User: The target is a DALR domain-containing protein from Bacillota.

Target sequence: IQTDDGEYVEEAHEDEWLEQLTELKQAFEDDMDDDFNTANAITTFHELAKRANIYLAKETVSINVLREFLSMMRLFAEVLGLKLGNTQSDSLDDSEVEALIEERLQARNERNFARADEIRDILKEKNIILEDTAQGTRFRRG

Starting minibinder: SELEELFQEAMELAKALADRIERRIDEKGDDYEEIAELLQIVIKIFVKALDIYTDDDSERSEKKLEEIIEEINDELDELENN

Expert: The structures, and every verdict on whether a mutation strengthens, weakens or maintains binding, come from computation rather than measurement.

User: What does I43L do to the binder in round 1?

Expert: Predicted affinity falls sharply, so the starting design stays. I43, on the binder's second helix, rests against the target's A49, A52 and M73. Leucine is just as hydrophobic but branches farther from the backbone, which might alter the fit. The variant cannot be placed reliably on the target, however, so there are no new contacts to explain the loss.

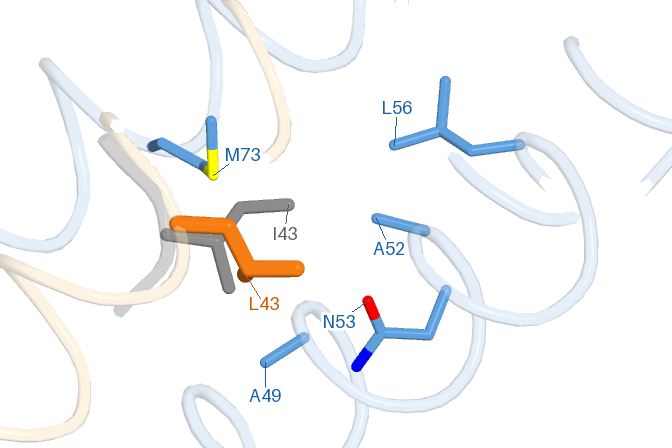
I43L near the target's A49, A52 and M73, with the old side chain gray, the new one orange and target residues blue. Here and below, any dashes link polar atoms that lie close in one sampled model; some don't hold up in repeat predictions, and the text doesn't count them.

User: Round 2 combines Q8V, K15E, A18G and L39K. What happens?

Expert: There is a large decrease in predicted affinity, and the set is dropped. Originally, Q8 hydrogen-bonds to the target's G81 backbone, K15 forms a salt bridge with its E78, A18 touches its L70 and R74, and L39 lies against its L56 and L70. The variant has no dependable bound structure. Facing E78 with another acid, loosening a helix with glycine and putting lysine among leucines could all hurt, but their effects cannot be separated.

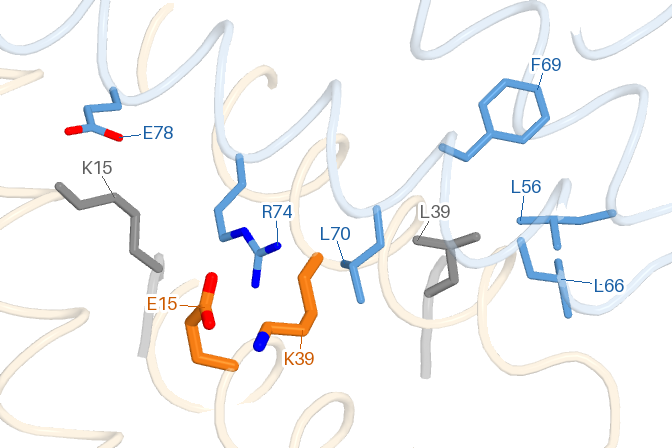
L39K and K15E, overlaid on the earlier design's pose, with the target's L56, L70, R74 and E78.

User: And D51H in round 3?

Expert: Predicted affinity is essentially unchanged, and D51 stays. This second-helix aspartate hydrogen-bonds to the target's H46, whereas histidine makes no lasting contact. The bond therefore seems to contribute little.

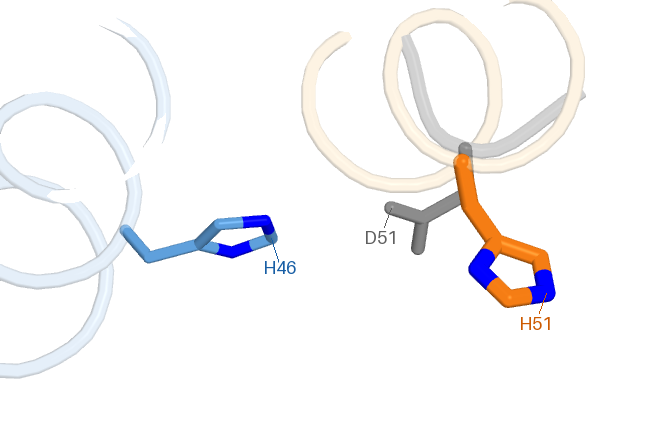
D51H beside the target's H46.

User: How does Y32W fare in round 4?

Expert: It leaves predicted affinity about level and is not kept. Y32, early in the second helix, touches the target's V61 and I63; the larger tryptophan meets T60 and V61 instead. Elsewhere, the binder's E4 gains a hydrogen bond to the target's S89 backbone, and its Y53 reaches the target's Q88. The contacts rearrange without a net benefit.

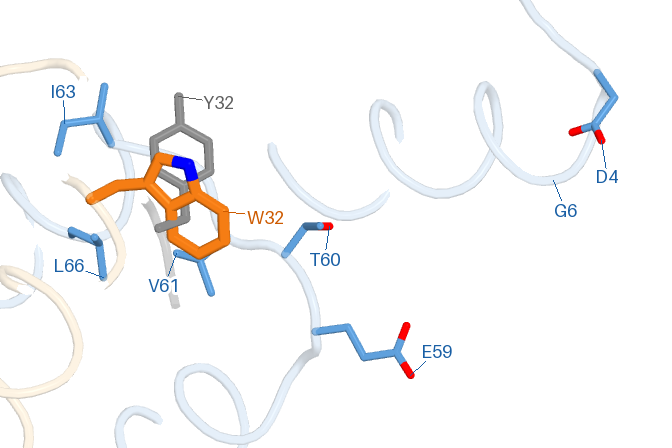
Y32W with the target's T60, V61 and I63.

User: Round 5 tries A36V. What is the result?

Expert: Predicted affinity rises, making this the best design so far. A36, on the second helix, only grazes the target's L56, while valine sits properly against it. The added methyl groups probably fill a small gap and cover more hydrophobic surface.

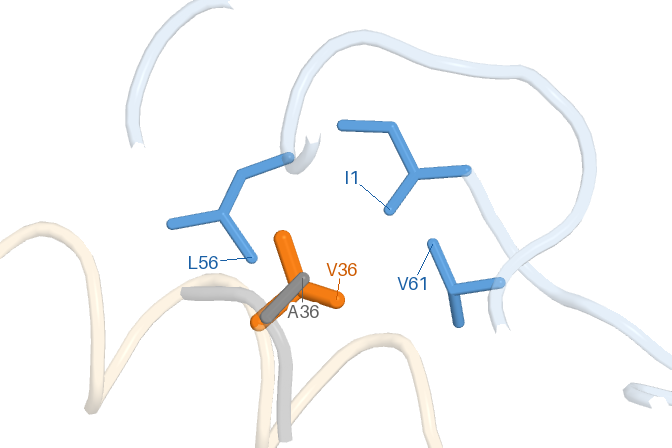
A36V near the target's L56 and V61.

User: What about V36L in round 6?

Expert: Predicted affinity decreases steeply, so V36 remains. Leucine gives up valine's contact with the target's L56 and meets L66 instead. With alanine apparently too short and leucine reaching elsewhere, this spot seems to suit a compact, branched side chain.

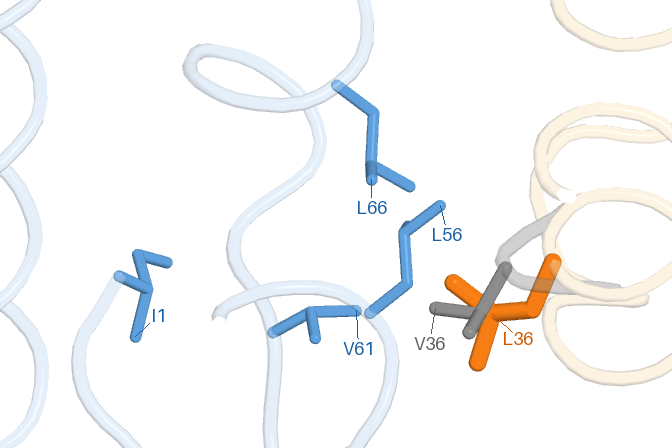
V36L with the target's L56, V61 and L66.

User: What does K15V bring in round 7?

Expert: An increase in predicted affinity, and it joins A36V in the best design so far. Just before this mutation, K15 on the first helix lies along the target's R74, A77 and E78, and valine keeps those neighbors. A short nonpolar group may suit A77 and the hydrocarbon stems of the charged residues better than a flexible lysine does. The binder also adjusts elsewhere: A18 gains contact with the target's L70, and L50 trades the target's L80 for I42.

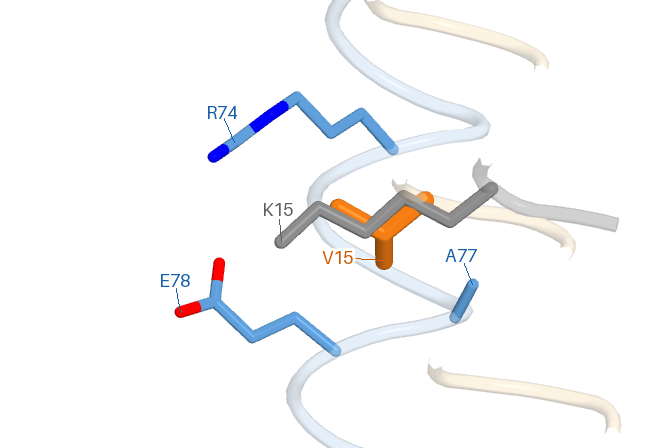
K15V beside the target's R74, A77 and E78.

User: Round 8 reverses a charge with E5R. Does it matter?

Expert: Predicted affinity hardly moves, and E5 stays. Neither side chain at this early first-helix position holds a contact with the target, which probably explains the indifference to charge. The binder's A18 loses touch with the target's R74 at no evident cost.

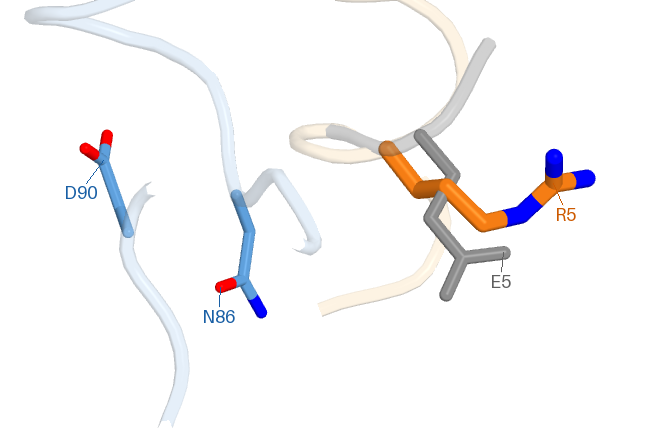
E5R with the target's N86 and D90.

User: Round 9 returns to I43L, now alongside V15 and V36. What happens?

Expert: This time predicted affinity holds steady, and I43 is retained. Leucine meets the same target residues as isoleucine: A49, A52 and M73. The two valines may make the interface more forgiving than in round 1, though the contacts do not show how. A mutation's effect can depend on the design that receives it.

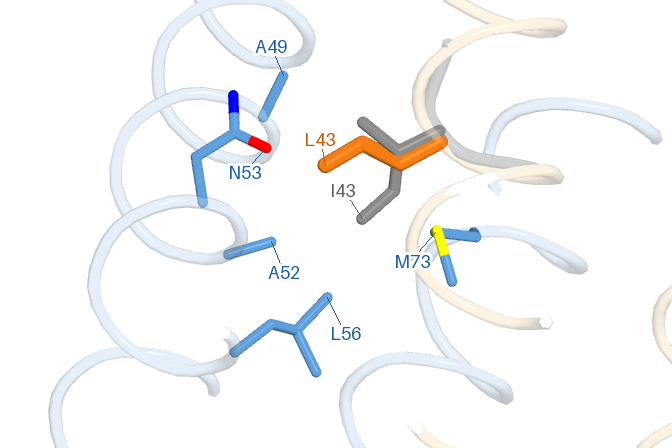
I43L with the target's A49, A52 and M73.

User: How do Q8F, Y32F, F46Y and D51P do together in round 10?

Expert: Predicted affinity falls a long way, and none is adopted. Beforehand, Q8 touches the target's G85, Y32 its I63 and F46 its F45, M73 and A77, while D51 skims its H46. No trustworthy placement emerges for the variant. Proline can disrupt the second helix, and tyrosine brings a hydroxyl into a nonpolar patch, but either explanation is conjecture.

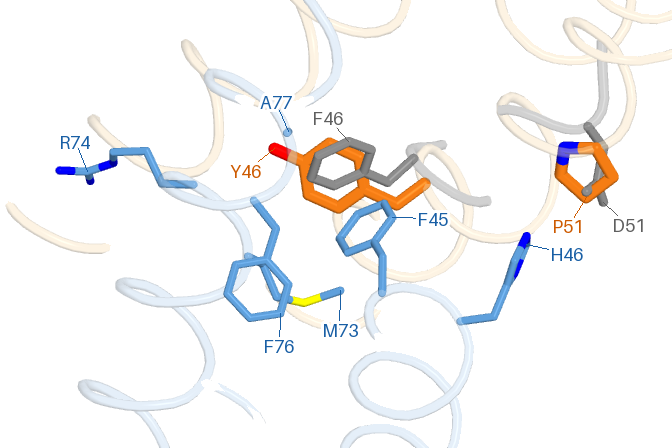
F46Y and D51P with the target's F45, H46, M73 and A77.

User: Round 11 makes E4S, E5R, F46M and L50I. What is the outcome?

Expert: Predicted affinity increases, and all four enter the best design so far. S4 keeps the glutamate's contact with the target's G85 and adds Q88, while R5 remains unengaged. On the second helix, M46 preserves contact with the target's F45, M73 and A77 and also reaches F76. I50 touches the target's I42 and F45, as leucine did. The binder's L39 and V42 newly meet the target's F69 and M73, respectively.

Flexible methionine may let the helix settle more closely than a rigid ring allows, but no single mutation can take the credit. Only E5R has been tried alone, and it was neutral.

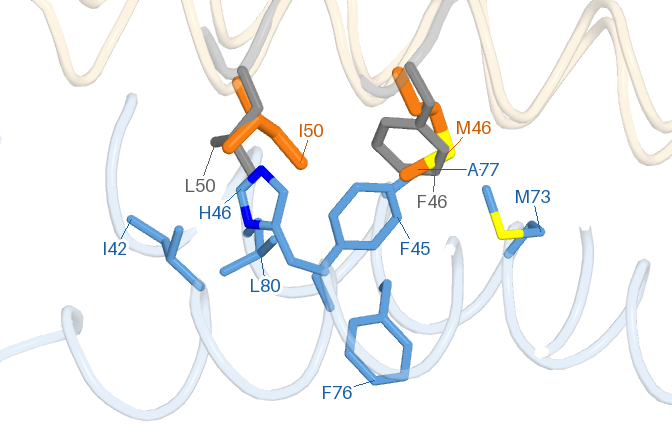
F46M and L50I with the target's I42, F45, M73, F76 and A77.

User: What comes of A18V in round 12?

Expert: No appreciable change in predicted affinity, so A18 stays. Both side chains touch the target's L70 and R74 from the first helix. The binder's E22 moves its salt bridge from the target's R67 to R74 and gains L70, while the binder's D19 and L39 lose contact with R74 and L66, respectively. The extra bulk seems merely to redistribute contacts.

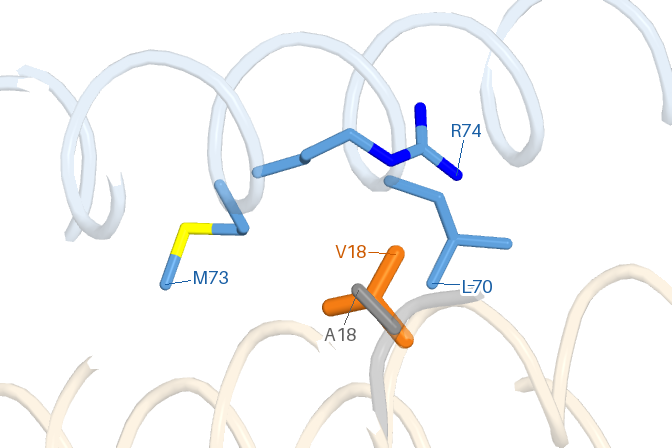
A18V near the target's L70, M73 and R74.

User: And F7E, Q8N, L39M and I43R in round 13?

Expert: Predicted affinity decreases greatly, and the set is discarded. F7, on the first helix, covers the target's L80, G81 and L84, whereas glutamate only brushes L84. N8 just skims the target's G81 and G85, where Q8 rested on G85. M39 keeps leucine's partners, and R43 keeps isoleucine's while adding a hydrogen bond to the target's N53. The binder's V15, A18 and D19 also lose contacts around the target's A77 and R74.

Losing the aromatic ring and bringing charges onto hydrophobic surface are plausible causes, though neither is isolated.

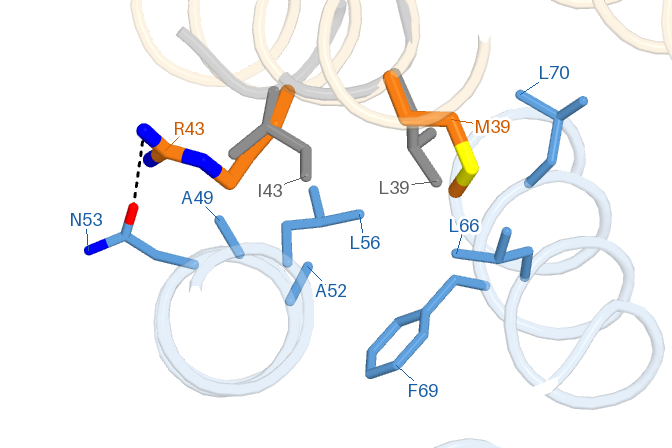
L39M and I43R with the target's A49, A52, N53, L56, L66, F69 and L70.

User: What is the effect of Y53F in round 14?

Expert: Predicted affinity stays much the same, and Y53 is kept. This second-helix tyrosine lies against the target's L84 and hydrogen-bonds to its backbone. Phenylalanine loses that bond but still touches L84 and adds Q88, suggesting that the hydroxyl is dispensable.

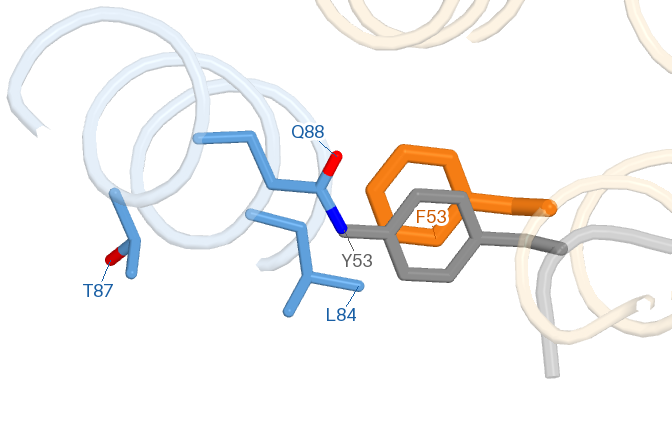
Y53F with the target's L84, T87 and Q88.

User: Round 15 introduces I35D. How does that go?

Expert: Predicted affinity falls heavily, so I35 stays. On the second helix, isoleucine leans against the target's L66, while aspartate has no stable partner. The whole binder shifts: its F7 moves from the target's L80 to A77, and its M11 from A77 and G81 to L70 and M73. A charged group is costly to bury and may unsettle both this hydrophobic contact and the binder's own packing.

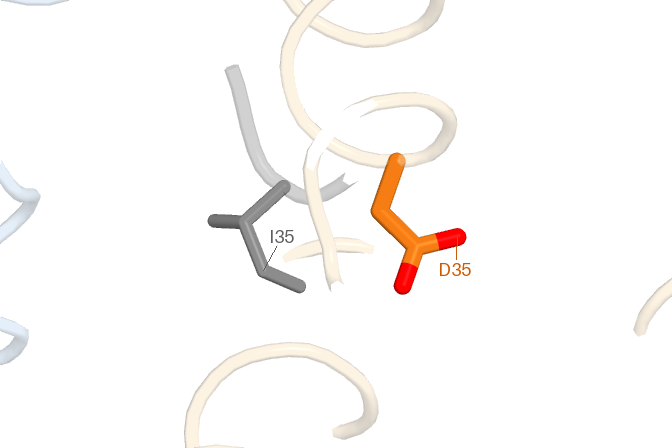
I35D, with the old binder overlaid on the new pose and no target residue near enough to draw.

User: What about D51N in round 16?

Expert: Predicted affinity is maintained, and the mutation is not carried forward. Asparagine preserves aspartate's hydrogen bond to the target's H46 without the charge. Together with round 3, this suggests that neither the charge nor the bond is essential.

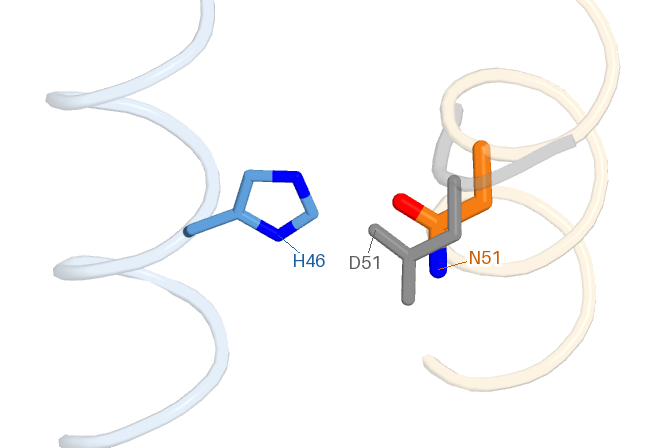
D51N next to the target's H46.

User: Round 17 combines S1T, I21M, E22D and I50V. What happens?

Expert: Predicted affinity decreases, and these mutations are left out. T1 loses serine's faint contact with the target's Q88. M21 still touches the target's L70, D22 keeps the salt bridge to its R67 and adds L70, and V50 still meets its I42 and F45. The binder's L39, however, loses the target's L66 and F69. Looser hydrophobic packing may be responsible, but it cannot be traced to one mutation.

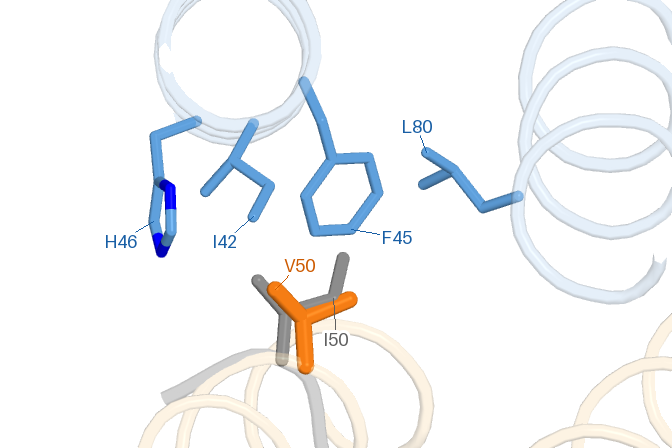
I50V with the target's I42, F45, H46 and L80.

User: Which design comes out best overall?

Expert: The one from round 11, carrying E4S, E5R, K15V, A36V, F46M and L50I. Its predicted affinity is far above the starting design's, and its interface is modelled with confidence.

Final sequence: SELSRLFQEAMELAVALADRIERRIDEKGDDYEEIVELLQIVIKIMVKAIDIYTDDDSERSEKKLEEIIEEINDELDELENN

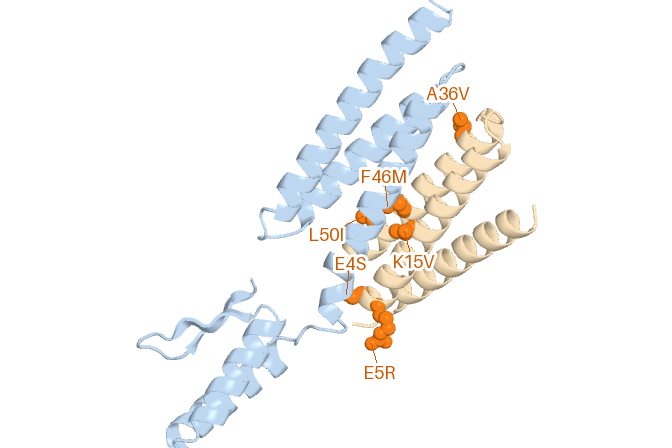
The final complex, with the target pale blue, the binder pale orange and side chains that differ from the start as orange spheres.

User: What does this target want from a binder?

Expert: The predictions favor two helices presenting well-fitted hydrophobic side chains. On the binder's first helix, F7 and M11 cover the target's stretch from A77 to L84, a compact V15 lies by its R74, A77 and E78, and A18 and I21 meet its L70. The binder's acidic D19, E22 and D26 pair with the target's R74 and R67, though none was changed alone.

On the second helix, the predictions favor hydrophobic I35 against the target's L66 and valine at position 36 against its L56. The binder's L39, I43, M46 and I50 continue this nonpolar strip toward the target's M73 and F45, with support for the last two coming only from a combined change. Binder positions 5 and 51 tolerate changes of charge, 18 accepts valine, and 32 and 53 each accept another aromatic ring.

The clearest things to avoid are aspartate at binder position 35 and leucine at 36. Charges at 7, 39 or 43, glycine at 18 and proline at 51 are also suspect, although each appeared only within a group of mutations that lowered predicted affinity.